User: How does a binder hold a surface where acidic side chains lie among exposed leucines and isoleucines, and backbone groups need hydrogen-bond partners once water is displaced? My target is a lipocalin/cytosolic fatty-acid binding domain-containing protein from Schistosomatidae, and my binder is a nanobody.

Target: MAELVGTWKFVESSNMDELFSELGAPKDVFHASLEYKPTLVISLGDNELHMKMITNTIETEQSYELGKEVEELTLDGRIVLAYVTVESDKKLVHIQRHGFSKTVITREVYDDILITTIKNQNQTATIKYQRV

Starting nanobody: EVQLVESGGGLVQPGRSLTLSCAASGFTVSTSIMGWYRQAPGKQRELVAAIGSGMRAYADSVKGRFTISRDNAKNSIYLQMNSLRPEDTALYYCAKADREYGGLENASFYDYWGQGTQVTVSS

Predicted complex (target, then binder):
Amino acid sequence: MAELVGTWKFVESSNMDELFSELGAPKDVFHASLEYKPTLVISLGDNELHMKMITNTIETEQSYELGKEVEELTLDGRIVLAYVTVESDKKLVHIQRHGFSKTVITREVYDDILITTIKNQNQTATIKYQRV
Amino acid sequence: EVQLVESGGGLVQPGRSLTLSCAASGFTVSTSIMGWYRQAPGKQRELVAAIGSGMRAYADSVKGRFTISRDNAKNSIYLQMNSLRPEDTALYYCAKADREYGGLENASFYDYWGQGTQVTVSS
Repeated sequence: MAELVGTWKFVESSNMDELFSELGAPKDVFHASLEYKPTLVISLGDNELHMKMITNTIETEQSYELGKEVEELTLDGRIVLAYVTVESDKKLVHIQRHGFSKTVITREVYDDILITTIKNQNQTATIKYQRV
Repeated sequence: EVQLVESGGGLVQPGRSLTLSCAASGFTVSTSIMGWYRQAPGKQRELVAAIGSGMRAYADSVKGRFTISRDNAKNSIYLQMNSLRPEDTALYYCAKADREYGGLENASFYDYWGQGTQVTVSS
């Protein structure tokens, strides 16, 4: 997990609008390619992961007790049940469940690059961040 | 019956602090998504801060100056406003969401609203 800690600046993403459409985001309410370009701040507490997401309009903070299901409010306004596990110093898995839907988020560090992969049903999106 | 009652507004000088309170009844704040919105004259209502289970969100214009918090024993939420500026002058509303979708910054995400408390920042 130590390699994951830090401030990560948005670089680029792919397939985000298709992912959010599959997740049920109405196009007239939320446009991921315009709004979901966060700076990500990851820190570690006592068996907790703390994530801050900063956009040009809003800053959110969320805490996750590792290995335990917690309620999460997503930036696009969904209420999900989140489960976060640390796989290594460079990798975490963040599972979100909403009804019968399951979204798997993988965050993996390659030197100063963080790759976030978000997979739901038929759509996979990726977000690339650079360590600040 | 859901009710939200804001208090703590007033006239203050720039650079000073205020604490807004929202007393809730008819539901439990600890398991709810709640927020503070504000509306300045001639402007649309905008998000100030939101709080949920393990989550807090702040508008960029107030981050570092405002803090949202919750007291479960009093079934209330609070907005601590520090380093107040004239542009913070607005009617401040407490709001509660019941729906699972709509975006935190979208006022239609919130289904219940208080009457508001006026904050005026002026020398």

Advisor: It has to cover the greasy patches while satisfying the polar groups it buries, across strands, loops and helices. Every structure and outcome here is computed, with no binding measured. Numbering is sequential along each chain and follows no antibody scheme.

User: Call the best design so far the reference. Is the R56→Q/A57→L mutant worse at binding than the starting nanobody?

Advisor: Yes, it is predicted to be far worse. In CDR2, R56 pairs backbone to backbone with target E61, and A57 rests against target I58 and T60. The mutant cannot be placed reliably. Leucine may crowd the strand, but neither change is isolated.

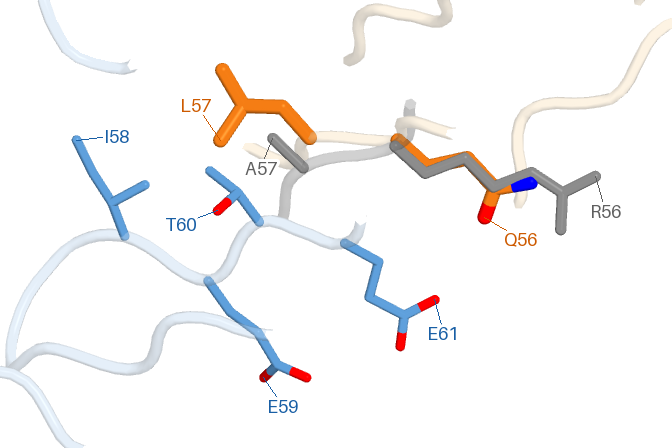
R56→Q/A57→L beside target I58 to E61, with old side chains gray, new ones orange and target residues blue. Throughout, dashed lines are the polar contacts of just the one model drawn; the text follows the consensus of the predictions, so the two can differ.

User: Tell me if E100→D/A107→P compromises binding.

Advisor: It doesn't; predicted binding strengthens, and this becomes the reference. In CDR3, the shorter D100 gives up a hydrogen bond to target H98 and only grazes target R78 and I79. Position 107 has no lasting contact either way, so the contacts don't explain the gain.

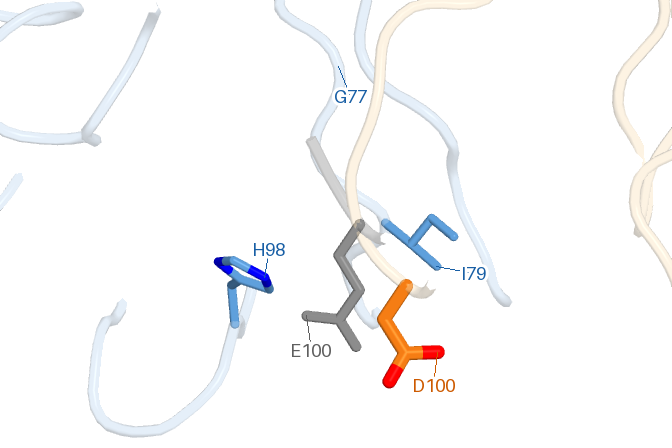
E100→D near target G77, I79 and H98.

User: Is D100→N/E105→L going to bind the target worse?

Advisor: No, about equally in the prediction, so the reference stays. N100 remains peripheral. L105 loses glutamate's hydrogen bond to target T57 but still leans on target I58, suggesting that this bond is dispensable here.

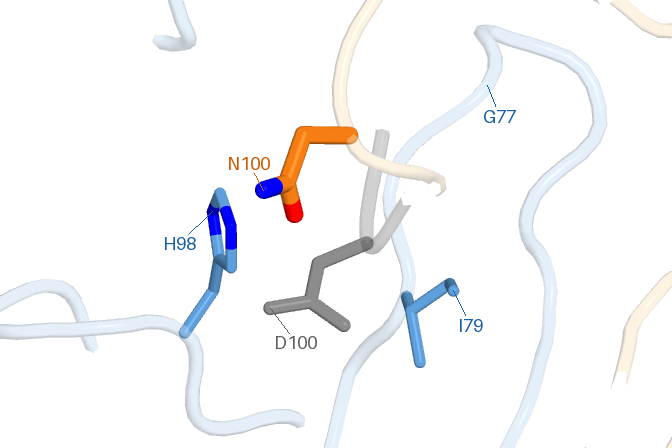
D100→N near target G77, I79 and H98.

User: Would R56→T/Y101→F bind less well than the reference?

Advisor: Yes, less well, as modelled. T56 keeps the backbone bond to target E61. Y101 lies against target R78 and H98, whereas F101 meets target L23 to P26, D76 and R78. Binder G102 also loses its backbone bond to target G77, a cost the new packing may not repay.

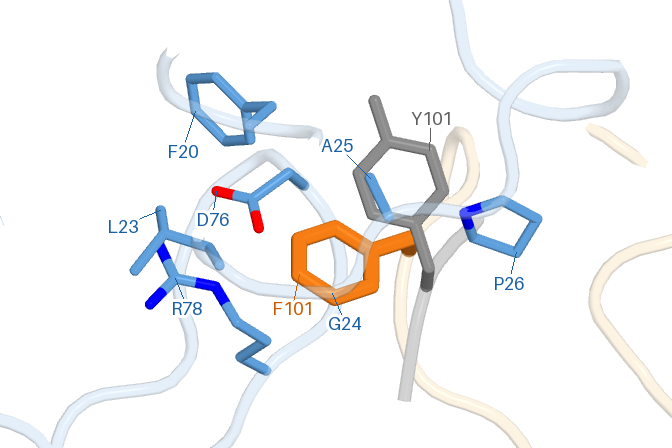
Y101→F near target L23 to P26, D76 and R78, with the old binder overlaid on the new pose.

User: Does R99→F/L104→I weaken or strengthen the binder's grip?

Advisor: It greatly weakens the predicted grip, leaving no dependable arrangement. R99 has no steady target partner, while L104 sits against target I58 and L73. Isoleucine branches nearer the backbone and may fit that patch badly, though F99 could also disturb CDR3.

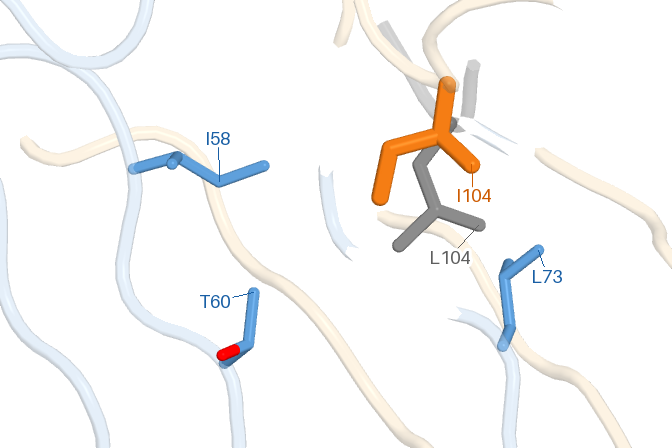
L104→I beside target I58, T60 and L73.

User: Should I prioritize Y101→F/E105→D when choosing binders to make?

Advisor: No, deprioritize it; predicted binding falls. F101 again leaves target H98 for L23 to P26. The shorter D105 loses the hydrogen bond to target T57 and only skims target I58. Both F101 mutants fare worse, hinting that tyrosine's hydroxyl matters, but each carries a second change.

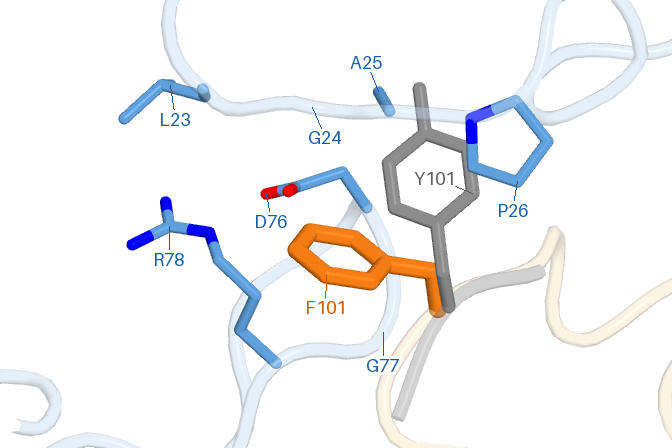
Y101→F near target L23 to P26 and R78, with the old binder overlaid on the new pose.

User: Is M55→T/F109→I worse at binding than the reference?

Advisor: Yes, far worse by prediction, with no trustworthy placement. Binder M55 presses on target L73, which binder F109 brushes. Two beta-branched replacements might distort the loops around that leucine, but their effects can't be separated.

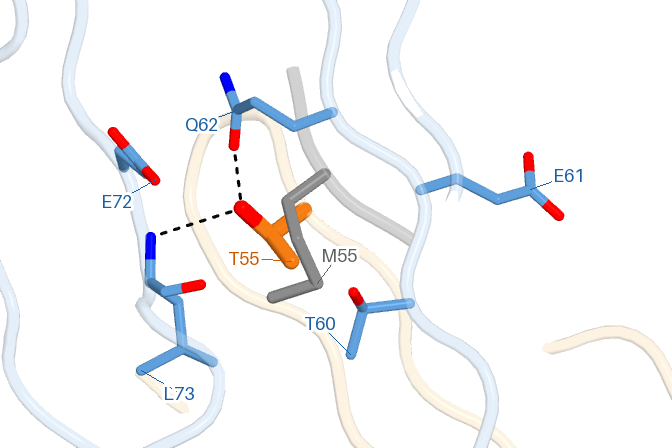
M55→T near target T60, Q62 and L73.

User: Tell me if A57→Y/A59→L compromises binding.

Advisor: Yes, predicted binding is severely compromised, and the complex is left uncertain. A57 nestles against target I58 and T60, and A59 just reaches target T57 and I58. Both mutants that enlarge position 57 suffer badly, suggesting little room beside the paired backbones.

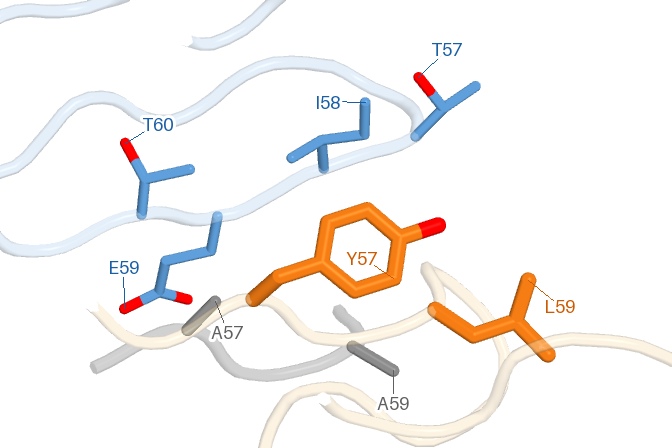
A57→Y/A59→L along target T57 to T60.

User: Is S53→G/D100→E going to bind worse?

Advisor: No, it is expected to bind better and becomes the reference. G53 largely releases target E71, while binder G54 gains a backbone bond to it and M55's backbone bonds to target Q62. The restored E100 regains its hydrogen bond to target H98. Glycine may let CDR2 settle more favorably, though either change could contribute.

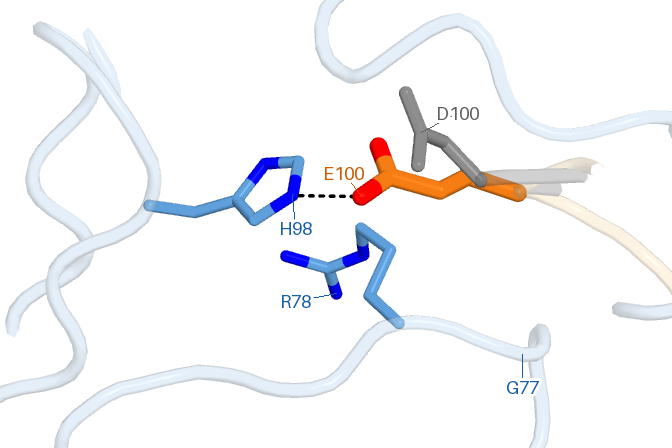
D100→E near target G77, R78 and H98, with the old binder overlaid on the new pose.

User: Would R56→S/Y101→V bind less well than this reference?

Advisor: Yes, far less well, as computed. Y101 now hydrogen-bonds to the backbone of target L23 and covers target G24 to P26 and R78. Valine keeps only part of that packing and lacks the bond. S56 loses its backbone pairing with target E61, and the new bonds from binder G54 and M55 disappear.

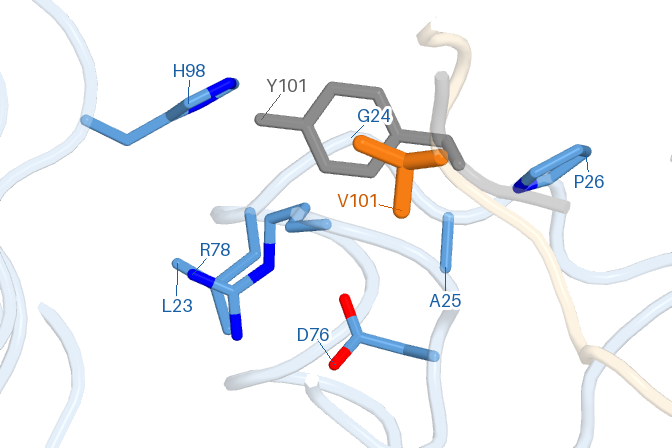
Y101→V beside target L23 to P26 and R78.

User: Does R56→S/Y101→I weaken or strengthen the grip?

Advisor: It sharply weakens the modelled grip. I101 contacts target L23, A25, D76 and R78 but cannot supply tyrosine's hydrogen bond, and S56 again loses its pairing with target E61. Since serine accompanies both aliphatic replacements, position 101 can't take all the blame.

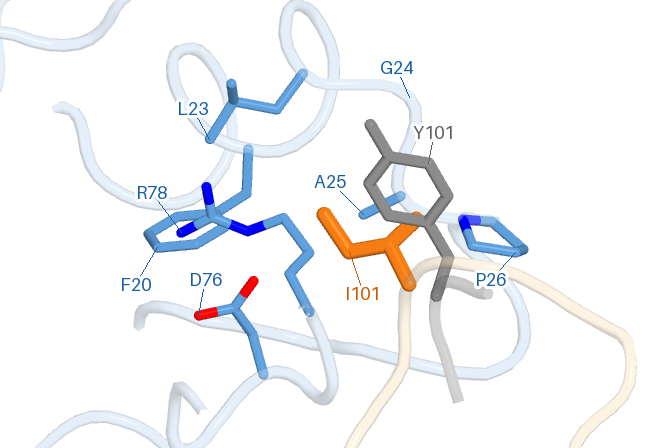
Y101→I beside target L23 to P26, D76 and R78.

User: Should I prioritize I33→T/M55→G?

Advisor: Yes; predicted binding rises, making this the reference. In CDR1, T33 trades contact with target L73 and I79 for a hydrogen bond to target G77's backbone. G55 sheds methionine's packing against target T60, Q62 and L73 but keeps its backbone bond to Q62. Binder L104 gains a backbone bond to target L75 and, with F109, meets target G77. The smaller side chains may let CDR3 seat closer.

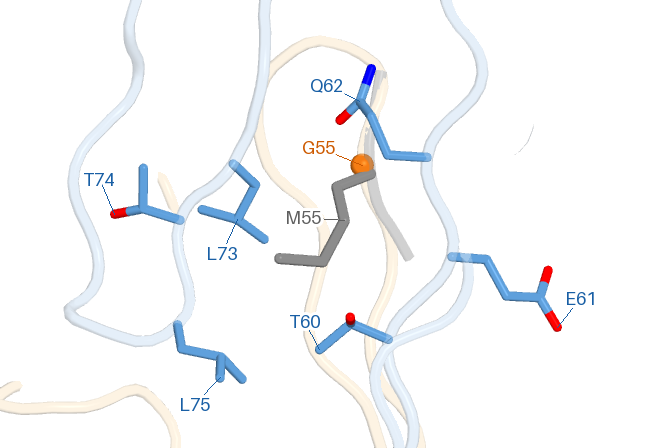
M55→G near target T60, Q62 and L73.

User: Is G103→V/E105→D worse at binding than the reference?

Advisor: No, it's predicted to be better and takes over as the reference. Where G103 makes a backbone bond to target D76, V103 rests on target A32 in a helix. D105 keeps glutamate's contacts with target T57 and I58 and adds a hydrogen bond to target Y36. Binder Y101 reaches target V29 and G102 bonds to target G77, although T33 and L104 lose their new hydrogen bonds. Aspartate's value apparently depends on its surroundings, given its poorer showing alongside F101.

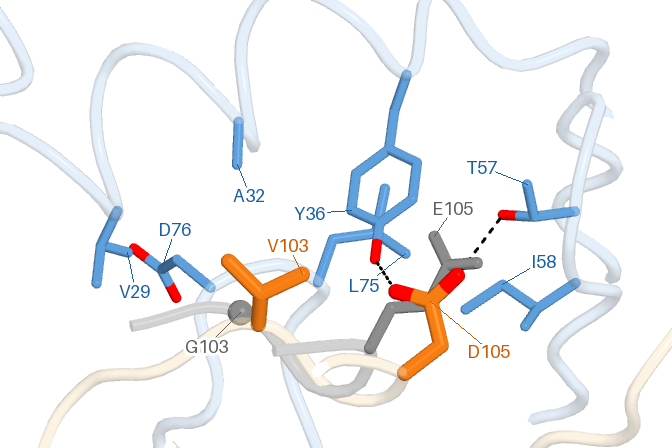
G103→V/E105→D among target A32, Y36, T57, I58 and D76.

User: Tell me if Y101→T/L104→E compromises binding.

Advisor: Yes, computed binding falls steeply, and no credible complex emerges. Threonine is probably too short to replace tyrosine's bond to target L23 and its broad packing. Glutamate would bring a charge to where leucine meets the nonpolar target I58 and L73. Either could be responsible.

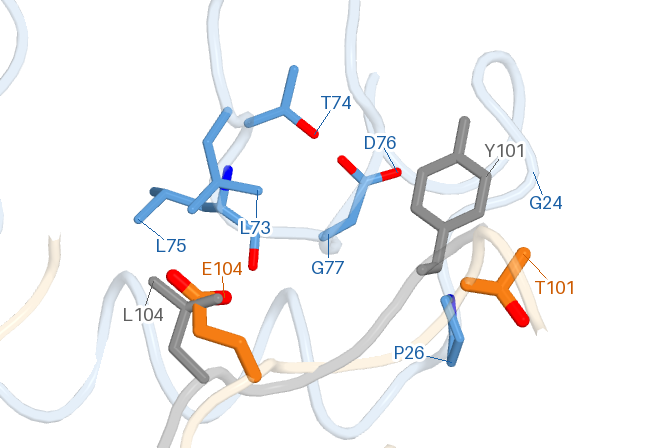
Y101→T/L104→E near target G24, P26 and L73 to G77.

User: Is G55→F/D105→S going to bind worse?

Advisor: Yes, far worse in the prediction, and the binder shifts. F55 lies against target L73 and I79, while the bond to target Q62 passes from binder position 55 to G54. S105 loses aspartate's hold on target Y36, T57 and I58, and Y101 loses its bond to target L23. The new ring may reposition CDR2 at CDR3's expense, though serine could contribute.

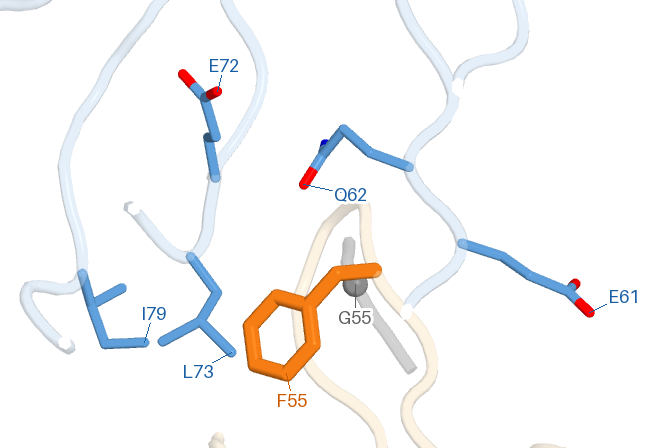
G55→F near target Q62, L73 and I79.

User: Which design is best overall?

Advisor: The one carrying I33→T/S53→G/M55→G/G103→V/E105→D/A107→P. It is predicted to bind far better than the start, with a confidently modelled interface.

Its sequence: EVQLVESGGGLVQPGRSLTLSCAASGFTVSTSTMGWYRQAPGKQRELVAAIGGGGRAYADSVKGRFTISRDNAKNSIYLQMNSLRPEDTALYYCAKADREYGVLDNPSFYDYWGQGTQVTVSS

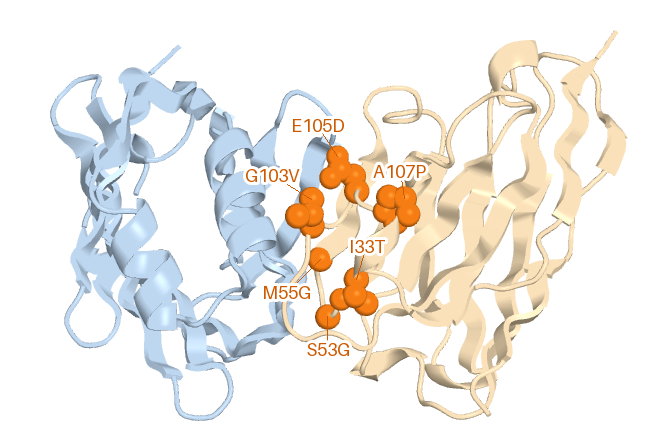
The final complex, with the target pale blue, the binder pale orange and side chains that differ from the start as orange spheres.

User: What does this target want from a binder?

Advisor: The predictions favor backbone pairing: binder R56, Y58 and D60 with target E61, E59 and T57, binder G54 with target E71, and binder G102 with target D76 and G77. Framework K63 adds a salt bridge to target E59. Around that pairing, they favor glycines at binder 53 and 55, arginine at 56 and a small alanine at 57.

In CDR3, they favor tyrosine at 101 for both packing and hydrogen bonding, valine at 103 against target A32, and leucine at 104 on target I58 and L73. Alongside V103, a short acid at 105 reaches target Y36 and T57.

They argue against bulk at binder 57, a ring at 55, replacing R56 or Y101, and charge or beta-branching at 104. Because every mutant pairs two changes, each single-position preference remains an inference.